The target was a GNAT family acetyltransferase from Rhodospirillales, or possibly one domain of it: MKIIGFRAEHLENLTLQPAQSDMARYMSQSYGTALAQSGNAFTAIKGGRVLGCAGVELIWANRGIAWSLLGKMTGPEMLGIHRRVSEFLNKQSLRRIEMTVDAAHTAGHRWARMLGFQLEGRLQAYTPEGRDCDLYARIKR

The starting design was a 66-residue minibinder: MKLTESLKEMLKWILSLYKPGGKFRYRFTKEEFEDAIDFVREVGMVDIEKAYKDGDEYVLVVKKKR

The predicted pose of the binder on its target:
Amino acid sequence: MKIIGFRAEHLENLTLQPAQSDMARYMSQSYGTALAQSGNAFTAIKGGRVLGCAGVELIWANRGIAWSLLGKMTGPEMLGIHRRVSEFLNKQSLRRIEMTVDAAHTAGHRWARMLGFQLEGRLQAYTPEGRDCDLYARIKR
Amino acid sequence: MKLTESLKEMLKWILSLYKPGGKFRYRFTKEEFEDAIDFVREVGMVDIEKAYKDGDEYVLVVKKKR
């Protein structure tokens, strides 16, 4: 598994996991270009296949939002992804990194906690479809 | 660096999701490998079928128990 800098075209070769499949409707070249402009994102590739992308978008001084878009992968590939995302988050010099998880996505909540995020609250009617999410934050004091 | 608690937790979770008889290859650094073997044996969900070096990586082949 290789780690390279994120580029918008990587999204074209990514088939999202079922839990994120709704995101496909909003994934466009302009969305990928916006994420790539930060320069604070990476792509995991294995044998020419994009496994997933992740990054942190700066909102203002010391506050960022983490995002990830994951394809289908094996257990060993997911352990590798977890390792690389953990390292990436640890290297961020931000006091606060936040992320959201769809309220119904049990695996996403578990992964957020494994990455060191803590639940802060319910975001009601958050998605375009009106589904709830939970807000998580990872604090570096 | 030894195997972190975060990696142990993720590995335990992944192993719990496999069906009986599933066979998988996990890769570790040299520094993690003894910890990984000990941890996999401790959780008891899989049998270790092979342990070998592949370049700079250490490979653990596991099979899910019933």

The site was a largely helical face of the target. G75, P76, M78 and L79 formed a nonpolar patch that continued past H82 to A107, R110, W111 and M114, with R83 at one edge. The binder laid its first helix across this face through S6, L7, E9, M10, L11, W13 and I14. Its first strand added F24, Y26 and F28, and E32 on its second helix paired with target R83. All structures and outcomes here were predicted, not measured, and may not reflect real binding.

The first candidate, I14Y, was predicted to yield a far looser binder than the starting design, which served as the initial reference. Binder I14 had rested on target G75, M78 and L79, and with tyrosine there the complex had no reliable pose. A glycine lets a neighbouring helix approach closely, so the pocket was probably too shallow for a long, rigid ring.

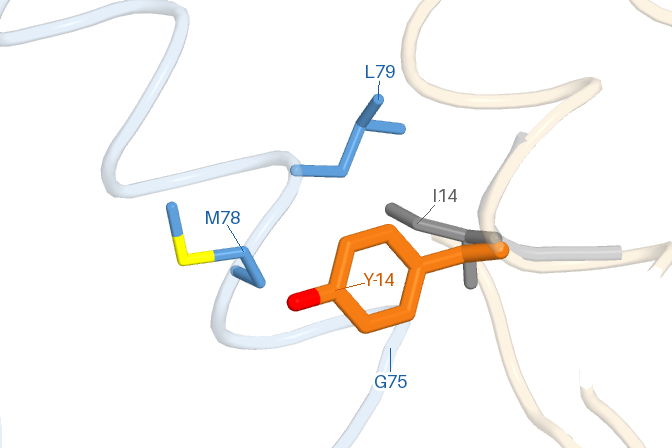
I14Y with target G75, M78 and L79; in the close-ups the old side chain is gray, the new one orange and the target's residues blue. Throughout, dashed lines are the polar contacts of just the one model drawn; the description keeps to bonds found in a majority of the models.

L7D strengthened predicted binding. The leucine, on the first helix, had lain against target L79 and R83. The aspartate gave up L79 but stayed against R83 and formed a salt bridge with it, while binder F28 also came away from L79. Pairing with the arginine's charge was apparently worth more than the lost nonpolar contact, and this candidate became the reference.

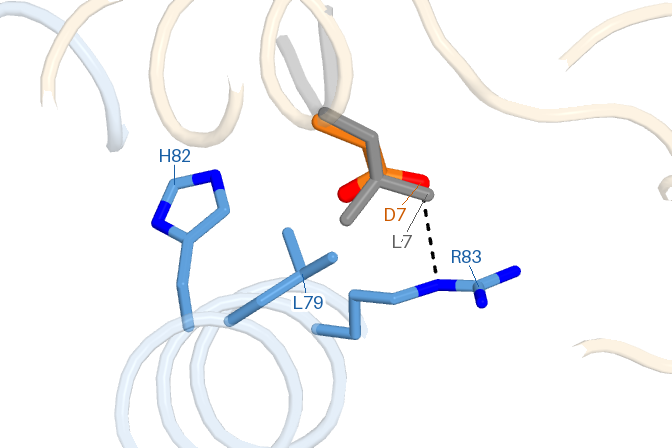
L7D with target L79, H82 and R83.

For A36Y, the model returned severely impaired binding. Binder A36, on the second helix, had made no lasting contact with the target, and the tyrosine variant could not be placed with confidence. Since there was no contact to lose, the added bulk may have disturbed the binder's own packing or its approach to the target.

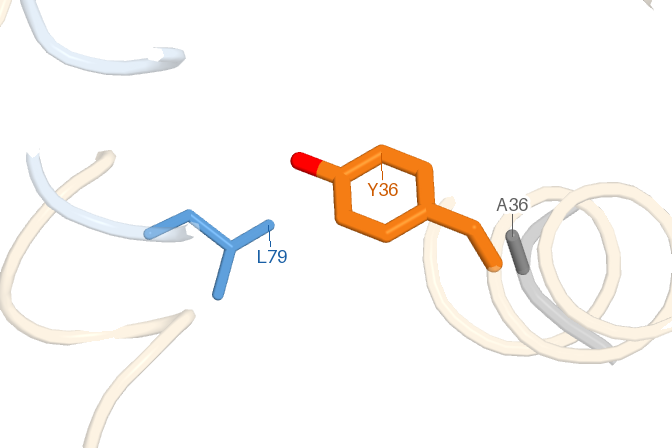
A36Y near target L79, with the variant laid onto the earlier design's pose.

The binder bearing L3M/A36Y was expected to engage the target more tightly than the reference. Y36 now packed on target P76 and L79, whereas binder residue 3, in the opening loop, only grazed R83 as either leucine or methionine. The first strand shifted too: F24 left P76 and F28 took it up, Y26 exchanged G75 and L79 for T74, and the backbone of R27 hydrogen-bonded to target K46.

The tyrosine that had fared so badly alone was thus accommodated alongside M3, although the methionine's own contacts did not explain why. L3M was never tried alone, so the gain belonged to the pair, and both swaps were carried forward.

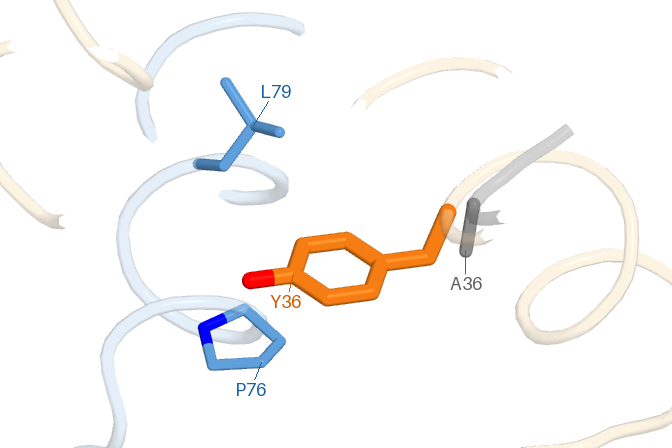
A36Y with target P76 and L79, with the old binder laid onto the new pose.

E9D/E32M gave a much looser binder in the prediction. On the first helix, E9 had packed on target M114, which the shorter aspartate scarcely reached. E32, which in this reference hydrogen-bonded to the backbone of target M1, became a methionine that only brushed that residue. Both swaps eroded a contact, and this candidate could not apportion the damage.

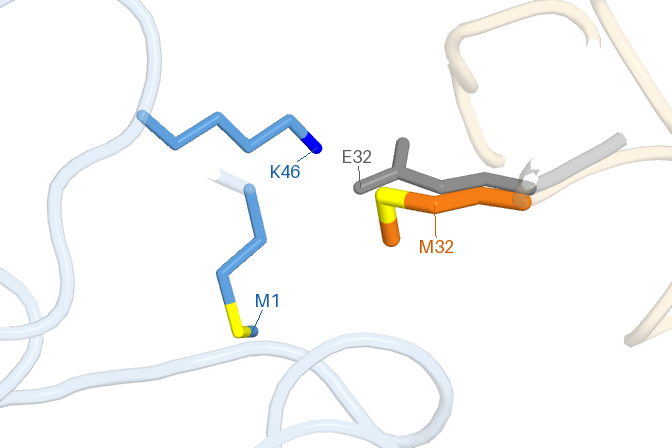
E32M with target M1 and K46.

L11A/Y36I sharply weakened computed binding. Alanine at binder position 11 still touched target L79, but I36 lost the tyrosine's hold on P76 and hardly met L79. Binder E32 lost its hydrogen bond, and binder F39 came off target R83. That arginine gained a salt bridge from binder D35 and a hydrogen bond from the backbone of binder M1, which evidently did not compensate. Trimming both side chains probably left the nonpolar patch poorly covered, though neither swap could be blamed individually.

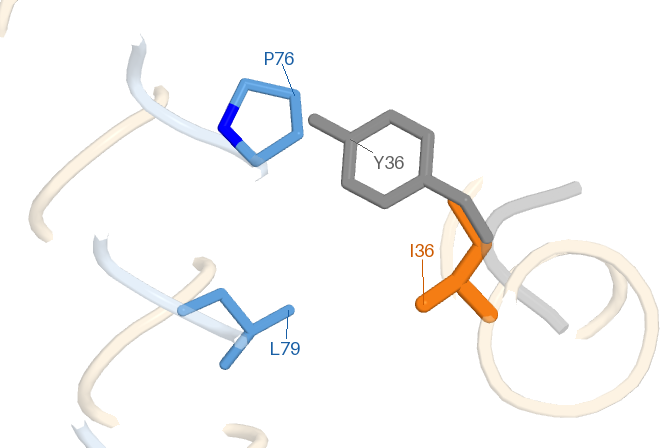
Y36I with target P76 and L79.

The model's verdict on D7T was impaired binding. Threonine still lay against target R83 but could not form the salt bridge. Binder F24 moved onto G75, P76 and L79, while M10 lost L79, Y26 lost T74 and R27 lost its bond to K46. With both leucine and threonine faring worse than aspartate, the charge looked like the useful feature at position 7.

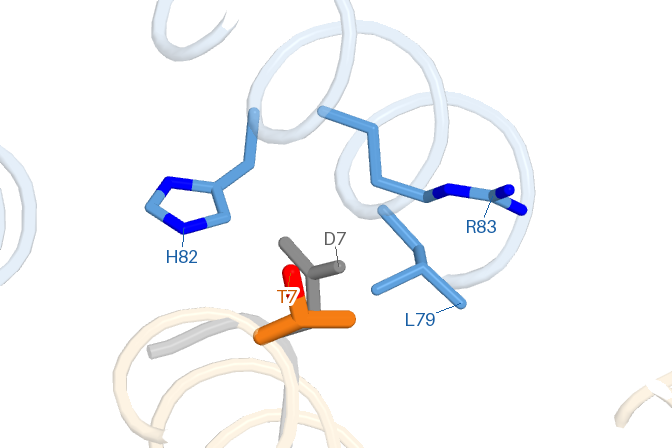
D7T with target L79, H82 and R83.

With W13D/Y26I, the binder was predicted to hold the target far less tightly than the reference, and no dependable pose emerged. Binder W13 had spread over target A107, R110 and M114, and Y26 had covered T74 and P76. An aspartate might in principle pair with R110, but it offers little of an indole's broad packing surface. Either lost ring could have accounted for the result.

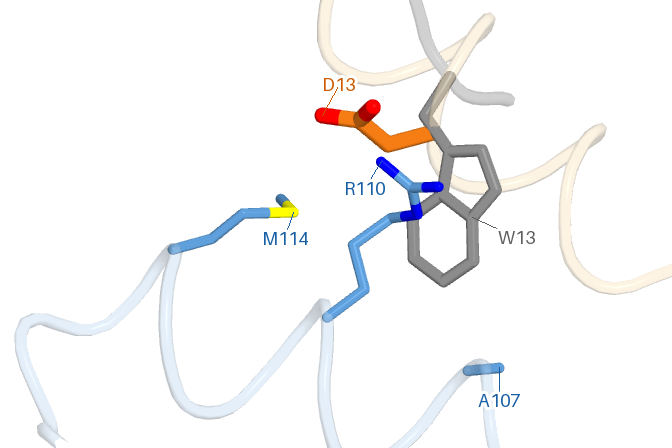
W13D with target A107, R110 and M114.

E32M on its own yielded a far looser modelled binder. The hydrogen bond to the backbone of target M1 disappeared, and the methionine found no steady partner in its place. This swap was therefore enough to produce a loss like that of E9D/E32M, leaving the effect of E9D unknown.

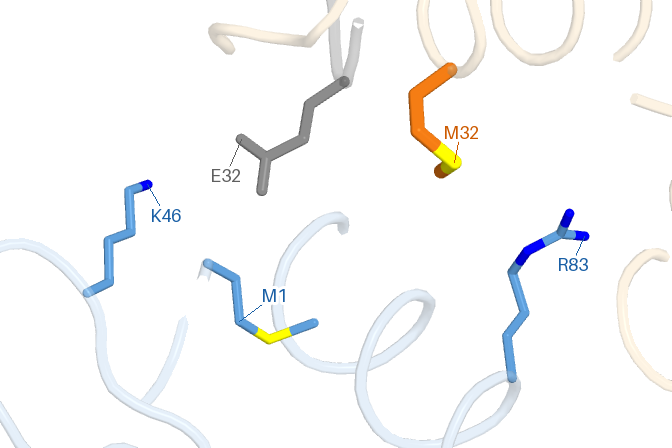
E32M with target M1, K46 and R83.

E32D left predicted binding essentially unchanged. The aspartate kept the hydrogen bond to the backbone of target M1, and the backbone of binder K2 picked up one to target R83. Position 32 seemed to tolerate a shorter reach when the carboxylate remained. With no clear gain, the reference kept its glutamate.

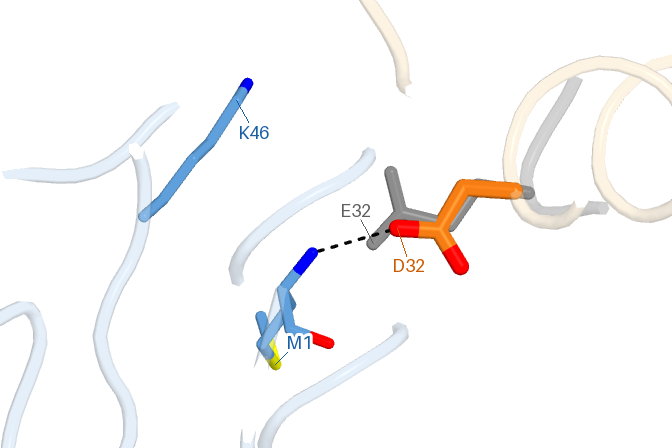
E32D with target M1 and K46.

For D7W, the prediction was badly impaired binding. Binder D7 had been packed and charge-paired against target R83, and the tryptophan variant had no trustworthy pose. An indole can stack on arginine, but here it removed the charge and probably crowded the first helix as well, which would explain why it cost more than threonine.

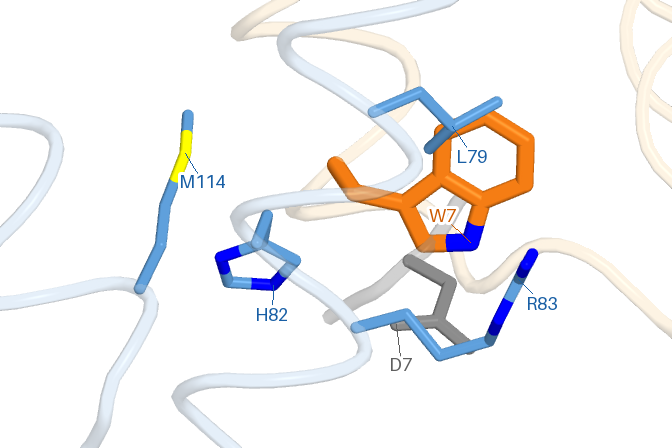
D7W with target L79, H82, R83 and M114.

The candidate carrying F28M was expected to engage the target much less tightly than the reference. Methionine at this strand position still packed on target P76, as the phenylalanine had, so the contacts did not account for the drop. A flat aromatic face may simply suit a proline ring better than a flexible chain does.

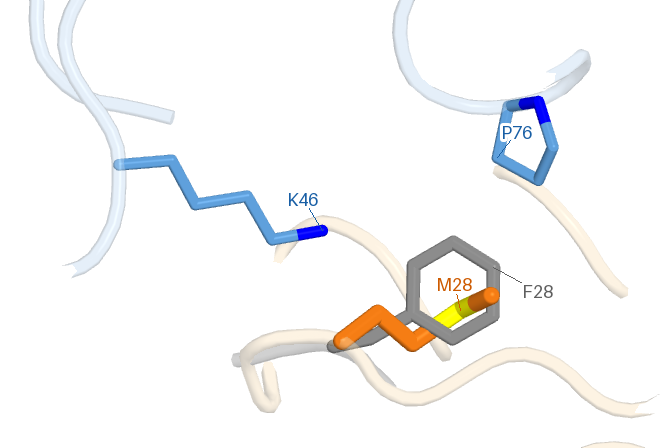
F28M with target K46 and P76.

E32V produced a much looser binder in the model. Valine had no side-chain group to accept a hydrogen bond from the backbone of target M1, and it made no stable contact with the target. Two nonpolar residues of different shape had now fared badly where aspartate was tolerated, which pointed to the carboxylate as the important feature.

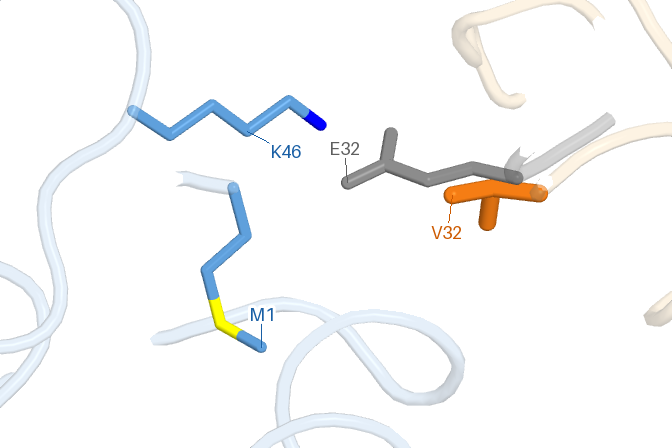
E32V with target M1 and K46.

S6A/Y26F greatly weakened predicted binding and left the complex without a convincing pose. Binder S6 had hydrogen-bonded to target H82 through both its side chain and its backbone, and Y26 had packed on T74 and P76. Each swap removed only a hydroxyl. The serine's had a known partner, making it the more obvious suspect, but the two were not separated.

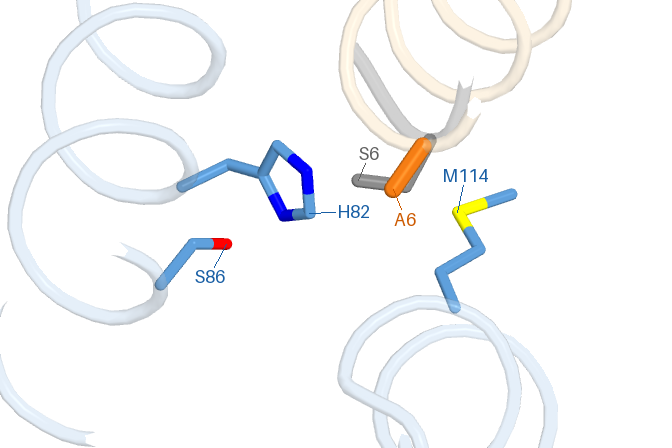
S6A with target H82, S86 and M114.

The model reported impaired binding for S6T. Threonine preserved the hydrogen bonds to target H82 and even added packing on M114, so no lost contact explained the outcome. Its extra methyl may have been awkward in a tight spot, and β-branched residues generally sit less comfortably in helices.

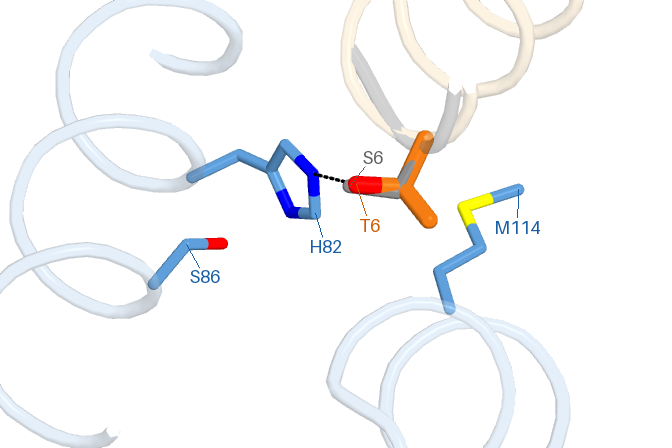
S6T with target H82, S86 and M114.

The binder bearing L11Y was predicted to grip the target more tightly than the reference. Tyrosine packed on target L79, as the leucine had. Elsewhere, binder D35 formed a salt bridge with target R83, the backbone of binder M1 hydrogen-bonded to the same arginine, and binder E32 packed against target M1. Those R83 contacts had also appeared with L11A/Y36I, so they could not guarantee a gain. Plausibly the larger ring helped seat the binder while the cover from Y36 was retained. This candidate became the reference.

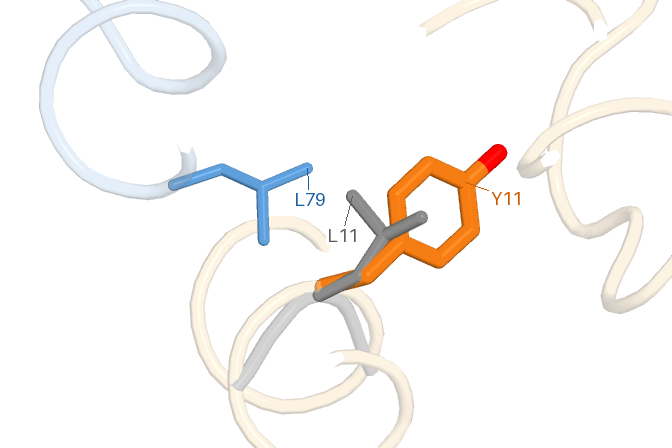
L11Y with target L79.

Y26K yielded a far looser binder by prediction. The tyrosine on the first strand had lain over target T74 and P76, and with lysine the model found no settled pose. A flexible, charged chain is a poor substitute for a ring against proline, and a positive charge may also have been unwelcome near target K46 and R49.

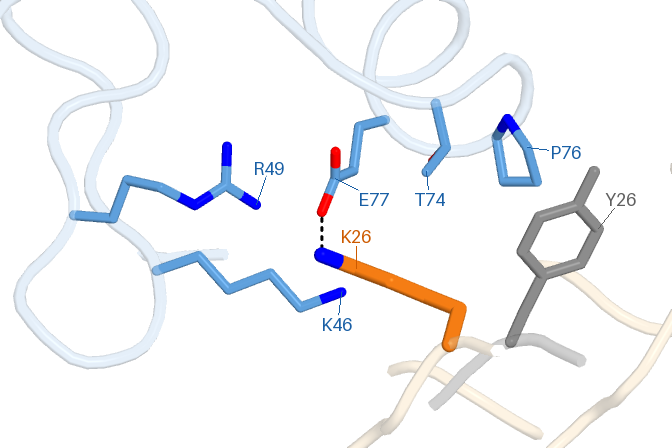
Y26K with target K46, R49, T74, P76 and E77.

M10L drastically weakened modelled binding. Binder M10 had sat at the heart of the interface among target M78, L79, H82, W111 and M114, and the leucine variant could not be positioned reliably. Leucine is comparably hydrophobic but shorter and branched, so this pocket seemed to need methionine's slender, adaptable shape.

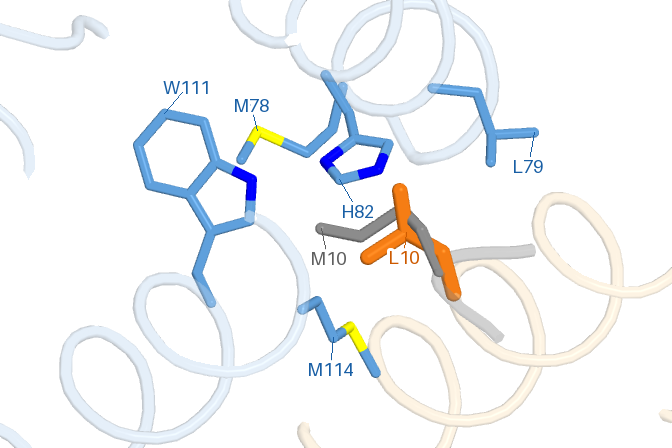
M10L with target M78, L79, H82, W111 and M114.

For F28W, the model again gave strongly impaired binding. Tryptophan only skimmed target P76, where phenylalanine had packed well. Binder I14 also lost M78, Y26 lost T74, and E32 lost its packing on target M1. The larger ring apparently nudged its neighbours out of place. Together with F28M, this suggested that position 28 needed both a ring and the right size.

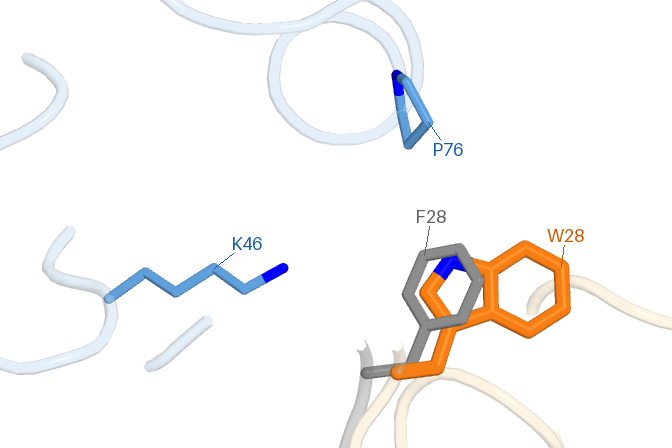
F28W with target K46 and P76.

The best design overall was L3M/L7D/L11Y/A36Y, with a confidently modelled interface and far better predicted binding than the start: MKMTESDKEMYKWILSLYKPGGKFRYRFTKEEFEDYIDFVREVGMVDIEKAYKDGDEYVLVVKKKR

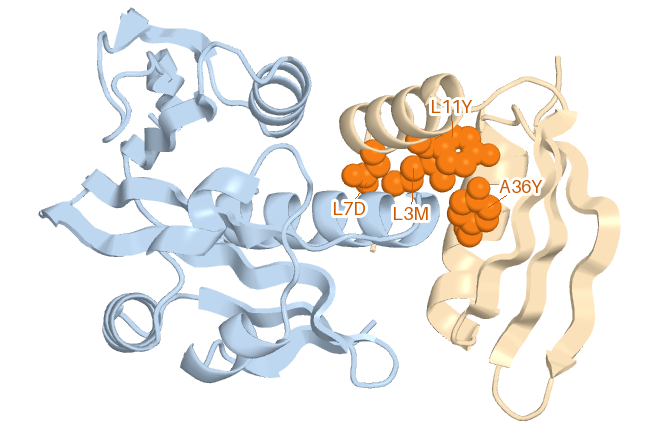
The whole final complex, with the target pale blue, the binder pale orange and the side chains that differ from the start as orange spheres.

What the predictions favored against this target was a closely fitted nonpolar core with polar anchors around it. On the binder's first helix, that meant methionine at 10 in the pocket by target M78, W111 and M114, compact isoleucine at 14 over G75, and tyrosine at 11 on L79. Tryptophan at 13 covered A107, R110 and M114, though it was never tested alone. Target P76 was best met by the aromatic rings of binder Y26, F28 and Y36, the last helpful only together with M3, while F39 lay on L79 and R83.

At the rim, the predictions favored a small serine at 6 for target H82, aspartate at 7 for R83 with support from binder D35, and a carboxylate at 32 for the backbone of target M1, where the final glutamate also paired with K46. They disfavored bulky rings at 7 and 14, branching at 6 and 10, lysine at 26, methionine or tryptophan at 28, and nonpolar residues at 32.